# Tuning a nanobody against a Corynebacterium peptidase

The target was an ImmA/IrrE family metallo-endopeptidase from Corynebacterium, possibly just one domain of the full protein.

Target sequence: MNLTHHDGGRKGYWHPASRTISTRRGLTIAEYKSTLTHEIAHAFHGDHYCHGHYKQRQERRADKWAANLLLSPRDVEEALIFNPYPAVAAYDLEVTQHLLETWLRTNHEKITTQPH

The binder was a 125-residue nanobody, numbered here sequentially along the chain, without an antibody numbering scheme.

Starting design: QVQLVESGGGSVQAGGSLRLSCAASGTTFTIYIAGWFRQAPGKEREGVAALNVRRGNTYYADSVKGRFTVSLDNAKNTVYLQMNSLKPEDTALYYCAALLGSRGSGSFRDLKFYWGQGTQVTVSA

A model of the two together, with the target as the first chain:
């Protein structure tokens, strides 16, 4: 399996035929960690090119996988206690806001601090 | 070059246990993420368990939660999957995978991903 980089376009790609992950250059740390882990999820699950409903399912699975792997209830709760706004908490956790919100949708019962 | 080699697969009756091992050889890298994936015939590959080494975070698929445990022995560079209370639907080819970074870098920018060839687990009714 190969890791490479590209310019422009999406933040990340999984290319099943060549078993290659590509991430866009110039990403922030949060973007890079979130994007790379998301594409690794596709690679680990052996996701194929697809469209529509199947693509949406693959993307949701990859987001949940990456979120649960990069975030823990303890770390999320500590970040939200420090600053309850998801954009700031995500920055402190070194993940994208999208990935933090994915985690919160499926794990909110594991913490007592609520985001604003 | 780093190699990941799985072992511990085999045949077992339902209710039994197996422990899979995945040895990483020839590496001076730090392991950031290690995980186990499986694919049964005619099914999509699924993530079974994963471990964020630095934080201790674990992920388990709902179908294995409470039955499987992922762990890492840093001294041996070996990732384990303890599988208890095995069911026929756990029959699959199990893959080990790991995300490695340069020792001492502390940056995700130097990450490399490695994948094993898989070990077969067969659970009889």

The site was a largely helical surface. One stretch of the target presented Y32, K33, I40 and F44, and another presented W65, N68 and L69, with the acidic D75 farther along. The starting nanobody approached it with CDR2, CDR3 and part of its framework.

All structures and outcomes here were computed, not measured, with each effect judged by comparing the scores of predicted interfaces. Each variant was built on the working design, the best one up to that point, and compared with it.

## 1. I33V/F108L

The binder's I33, in CDR1, grazed target L69. Its F108, in CDR3, lay against target Y32 and K33 and made a backbone hydrogen bond to that tyrosine. The double variant was inferior by the score and was dropped. It had no reliable predicted pose, so its contacts could not be read. Both side chains had shrunk, but neither substitution could be blamed individually.

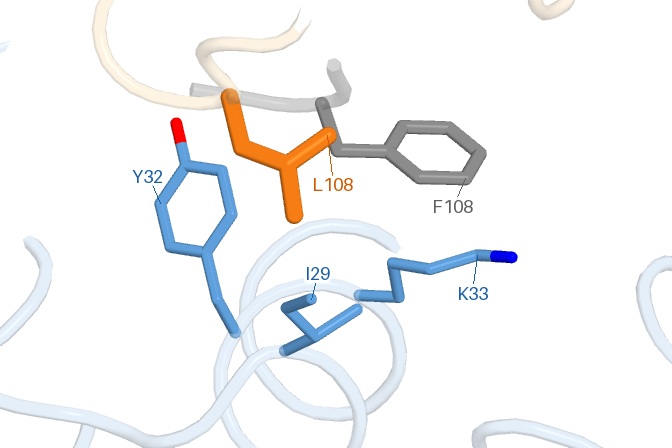
F108L near target I29, Y32 and K33, with the old side chain in gray, the new one in orange and target residues in blue. Dashes in these pictures mark polar contacts in a single prediction; a bond that most other predictions lack is treated as absent in the text.

## 2. F108H

This variant changed only the CDR3 phenylalanine that rested on target Y32 and K33. The score was essentially unchanged, and the starting design stayed. Histidine merely brushed the tyrosine, and the nanobody shifted. Binder G47, R55 and N57 gained hydrogen bonds to the target backbone, while the framework lost its packing on target H45 and its salt bridge to target R57. Gains and losses may have cancelled.

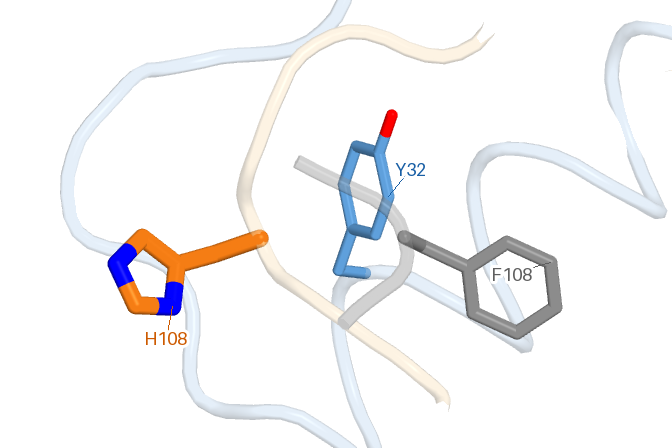
F108H beside target Y32, with the old binder overlaid on the new pose.

## 3. F113H

Binder F113, late in CDR3, packed against target M1 and F44. By the score, histidine was inferior, and it was not kept. It held on to M1 alone, and binder R45, L99 and W115 lost contacts with target H45, I40 and A43, respectively. A smaller, more polar ring was probably a poor fit for this hydrophobic cluster.

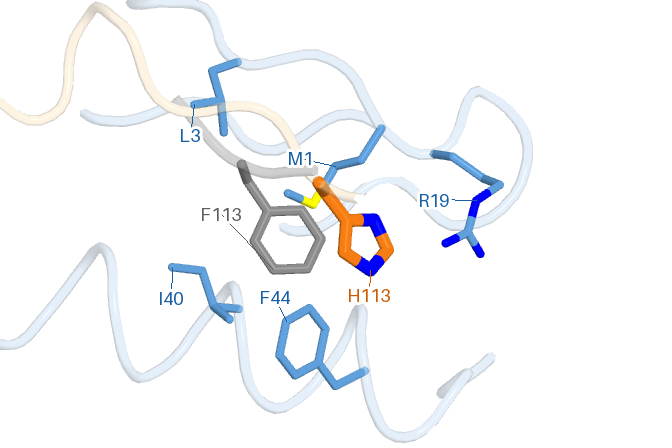
F113H with target M1, L3, R19, I40 and F44.

## 4. I33L

The CDR1 isoleucine made only glancing contact with target L69. Its isomer proved superior by the score, and I33L entered the working design. Leucine branches farther from the backbone, which may explain why it packed properly against L69.

The pose also moved. Binder E44 hydrogen-bonded to target H48, while binder G47 formed a backbone hydrogen bond with target F44 and binder A50 packed on that same residue. The framework gave up packing on target H45 and the salt bridge to target R57. The gain may therefore reflect the new seating as well as the local fit.

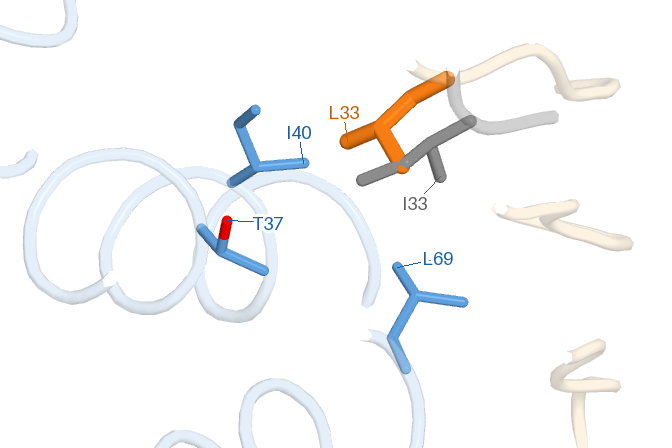
I33L with target T37, I40 and L69.

## 5. N52L

In CDR2, N52 both packed on target L69 and hydrogen-bonded to its backbone. The leucine variant scored as inferior and was set aside. It touched target L69 and L70, but its side chain could not form the hydrogen bond. Extra nonpolar contact apparently did not repay that loss.

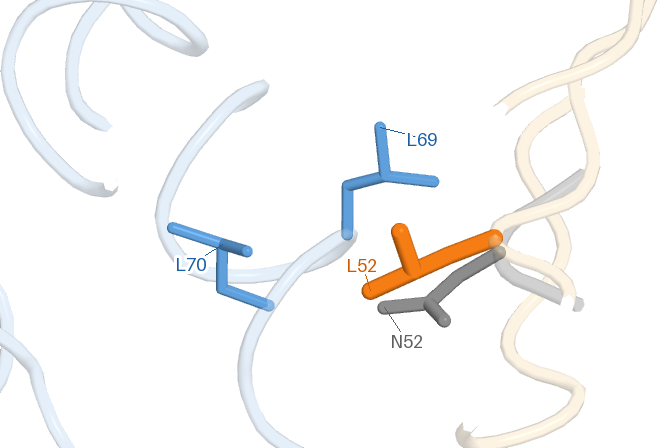
N52L beside target L69 and L70.

## 6. L33F

Binder L33 now sat against target L69. Replacing it gave an inferior score, so leucine remained. Phenylalanine kept that contact and also reached target W65, so the contacts alone did not explain the drop. The rigid ring may have been too bulky for the space.

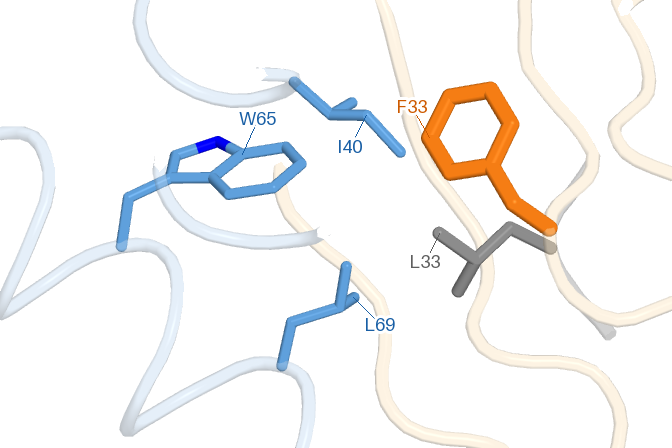
L33F with target I40, W65 and L69.

## 7. F108H

This substitution returned on the I33L background, where binder F108 still packed on target Y32 and K33 and made its backbone hydrogen bond. The score again hardly moved, and phenylalanine stayed. Histidine preserved both packing contacts without that bond, while binder R55 gained one to the backbone of target L93. The position seemed tolerant of a polar ring.

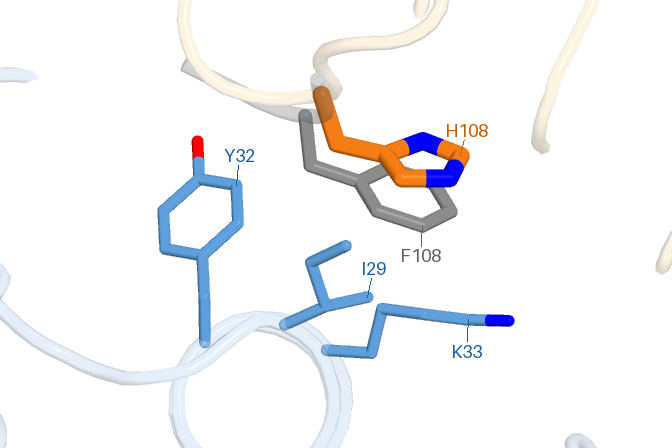
F108H with target I29, Y32 and K33.

## 8. L111M

Binder L111, in CDR3, lay at the fringes of target L3, Y32 and L36. Methionine came out level by the score and was not adopted. It only skimmed L3, so one loosely fitting nonpolar side chain had apparently replaced another.

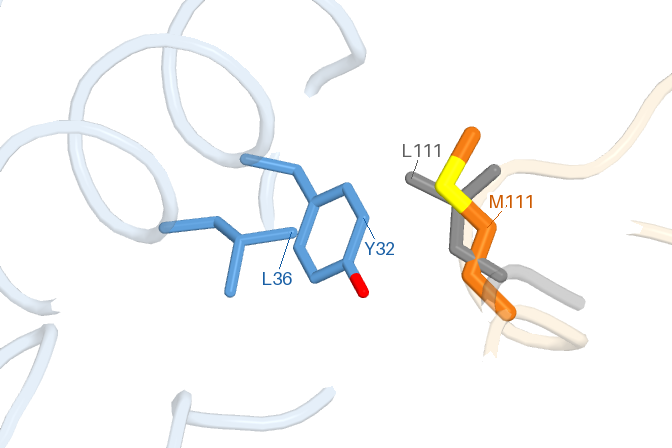
L111M near target Y32 and L36.

## 9. N57K

The binder's N57, in CDR2, hydrogen-bonded to the backbone of target N68, L69 and L71 and also packed on L69. Lysine was far inferior by the score and was rejected. No dependable pose emerged. A compact amide can both donate and accept hydrogen bonds, whereas lysine only donates, from the end of a long chain, so it probably could not reproduce the network.

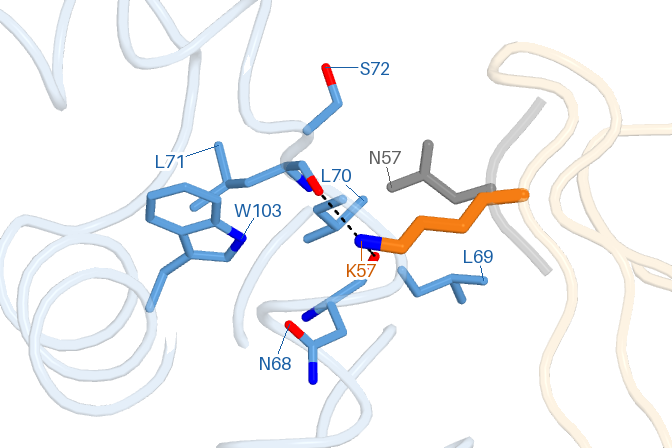
N57K with target N68, L69, L70, L71, S72 and W103.

## 10. N52D

Binder N52, with its hydrogen bond to the backbone of target L69, was swapped for a similarly shaped acid. The result was inferior by the score, and asparagine stayed. Aspartate still packed on L69 but lost the bond, while binder Y59 traded contact with target F44 for L69. A carboxylate cannot donate to a backbone carbonyl, which suggested that shape alone was insufficient here.

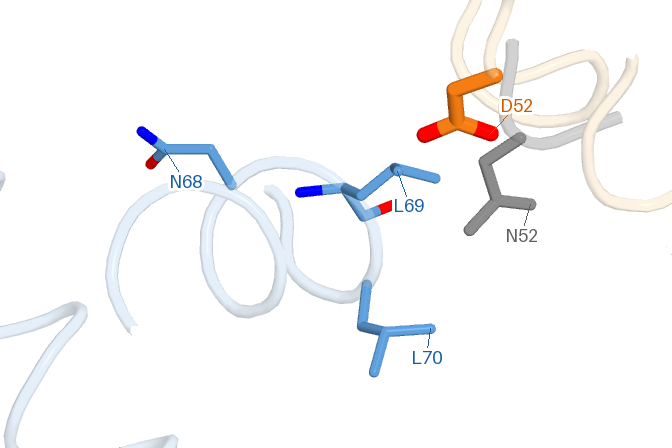
N52D with target N68, L69 and L70.

## 11. L111F

This variant put an aromatic ring in place of the CDR3 leucine that lightly touched target L3, Y32 and L36. It earned a superior score and became the working design. Phenylalanine packed against target Y32 and L36, and the binder's own Y32 took over contact with target K33 from binder F108. The broad ring likely filled space that leucine and methionine had left open.

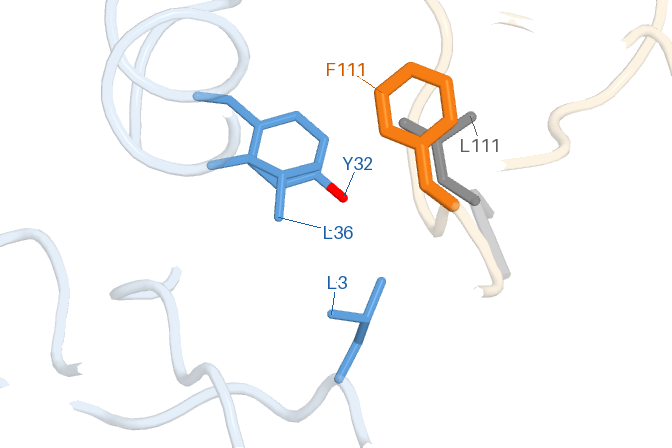
L111F with target L3, Y32 and L36.

## 12. N52M

Here a flexible, nonpolar side chain replaced the CDR2 asparagine bonded to the backbone of target L69. The score marked it as far inferior, and it was discarded. Methionine packed on L69 without the hydrogen bond. Binder L33 reached target I40, but binder Y32 left target K33. Leucine, aspartate and methionine had all lost the same bond, making that the likeliest common cause, though it did not explain why methionine cost the most.

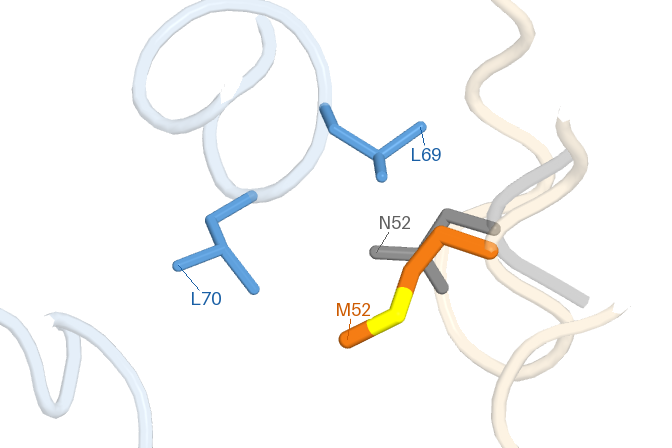
N52M beside target L69 and L70.

## 13. A50W

The small A50 of CDR2 was in contact with target F44, W65 and L69. Tryptophan was inferior by a wide margin in score, so alanine was retained. The large ring kept all three neighbours and added target I40, while binder F37 and R55 gained packing on target A43 and D75. However, binder Y32 lost target K33 and binder F111 lost target L36. Bulk in an already snug spot may have pried other parts of the interface apart.

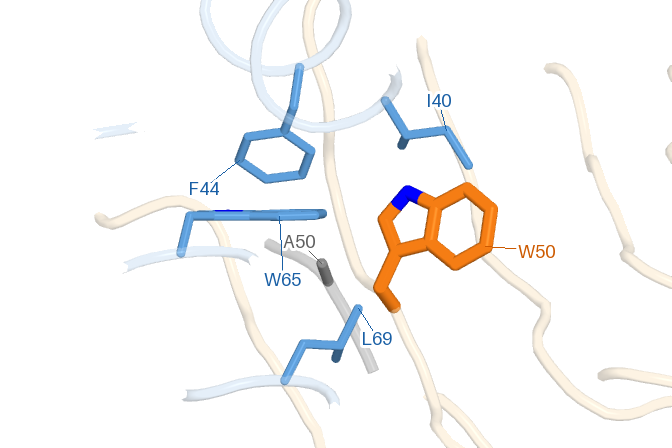
A50W with target I40, F44, W65 and L69.

## 14. R55N

Binder R55, in CDR2, formed a salt bridge with target D75 and a hydrogen bond to the backbone of target L70. The asparagine variant was superior by the score and was carried forward. It gave up the salt bridge but bonded to the backbone of both L69 and L70, while binder A50 lost contact with L69. A short amide may have suited this backbone better than a long, mobile arginine, and exposed salt bridges often contribute little.

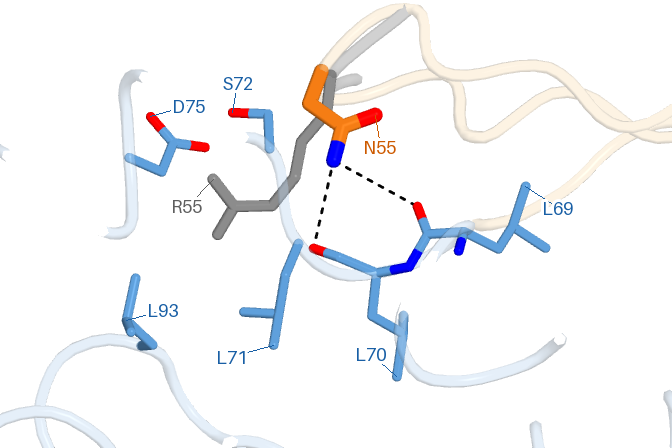
R55N with target L69, L70, L71, S72, D75 and L93.

## 15. F108N

In the current model, binder F108 only brushed target Y32. Asparagine left the score about where it was and was not taken up. It made faint contact with target R25 and G26, and binder R109 lost a hydrogen bond to the backbone of target L27. As with histidine, the result suggested that little depended on this phenylalanine.

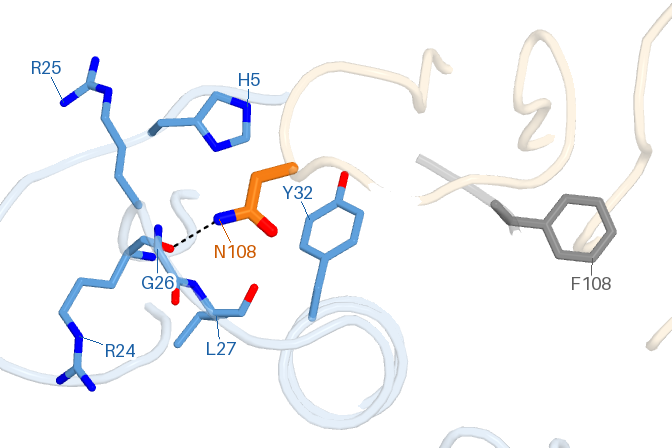
F108N with target H5, R24, R25, G26, L27 and Y32, the old binder superimposed on the new pose.

## 16. Y59R/F111Y

Binder Y59, in CDR2, packed on target F44 and W65, while binder F111 packed on target Y32 and L36. Together the substitutions were superior by the score, and both joined the working design. Arginine lay along target W65, N68 and L69. The new tyrosine only grazed target L3 and L36, and binder Y32 lost contact with target L70. Arginine's long side chain can pack well against tryptophan, but neither substitution was tested alone, so the credit could not be divided.

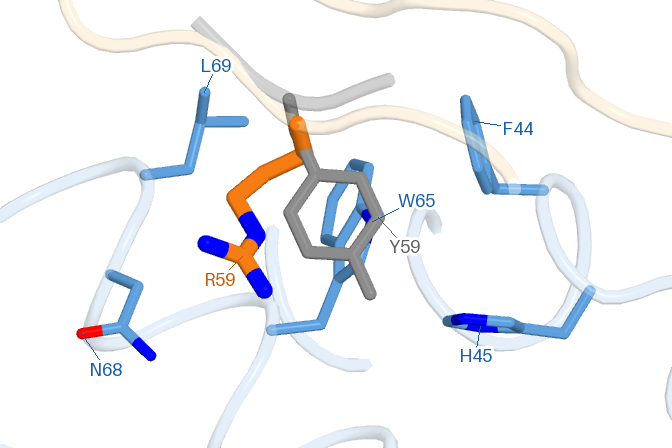
Y59R with target F44, H45, W65, N68 and L69.

## 17. R54K/R59W

In CDR2, R54 had no lasting contact with the target, whereas R59 packed on target W65, N68 and L69. The pair was on a par with the working design by the score and was not kept. Lysine also found no steady partner, and tryptophan packed on target F44, H45 and W65. One set of contacts may simply have replaced a comparable one, although the two effects were not separated.

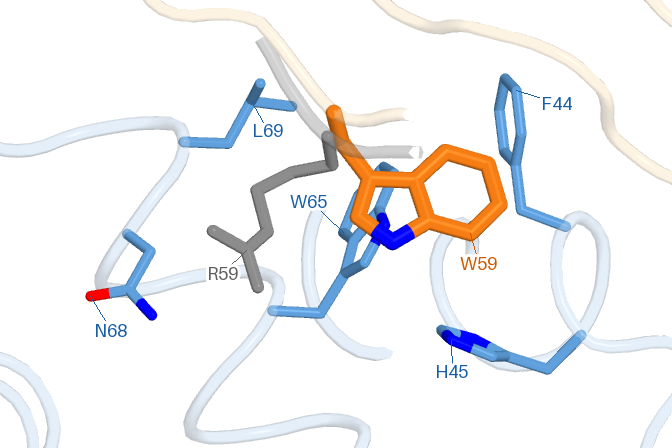
R59W with target F44, H45, W65, N68 and L69.

## What this target wants from a binder

The best design was variant 16, which differed from the start by I33L/R55N/Y59R/L111Y. It was far superior to the starting design by the score, and its interface was predicted with confidence.

Final design: QVQLVESGGGSVQAGGSLRLSCAASGTTFTIYLAGWFRQAPGKEREGVAALNVRNGNTRYADSVKGRFTVSLDNAKNTVYLQMNSLKPEDTALYYCAALLGSRGSGSFRDYKFYWGQGTQVTVSA

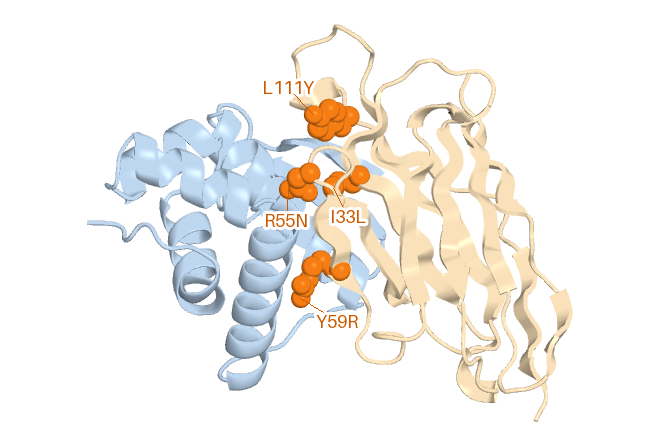
The whole final complex, with the target in pale blue, the binder in pale orange and side chains that differ from the start as orange spheres.

Above all, the predictions favored short amides facing the target backbone from N68 to L71. Binder N52, N55 and N57 all hydrogen-bonded there. Nonpolar or acidic replacements at 52 and lysine at 57 were costly, and asparagine at 55 outscored an arginine that made a salt bridge.

Around target F44, W65 and L69, the models preferred a close fit to added bulk: leucine at binder position 33 and alanine at 50. Large aromatics at either position made more local contacts yet scored lower. Binder R59 also packed on this patch, though its individual value remained unknown. Nearby, the framework contributed through F37 and G47 against target F44, and through E44 against target H48.

In CDR3, the predictions favored phenylalanine over histidine at 113, which finally packed on target M1, L3 and I40. They also favored an aromatic at 111, near target L36, where phenylalanine helped by itself and tyrosine was tested only in a pair. Position 108 tolerated histidine and asparagine. The changes to avoid, by these predictions, were those that removed the CDR2 backbone hydrogen bonds, crowded positions 33 and 50, or made position 113 more polar.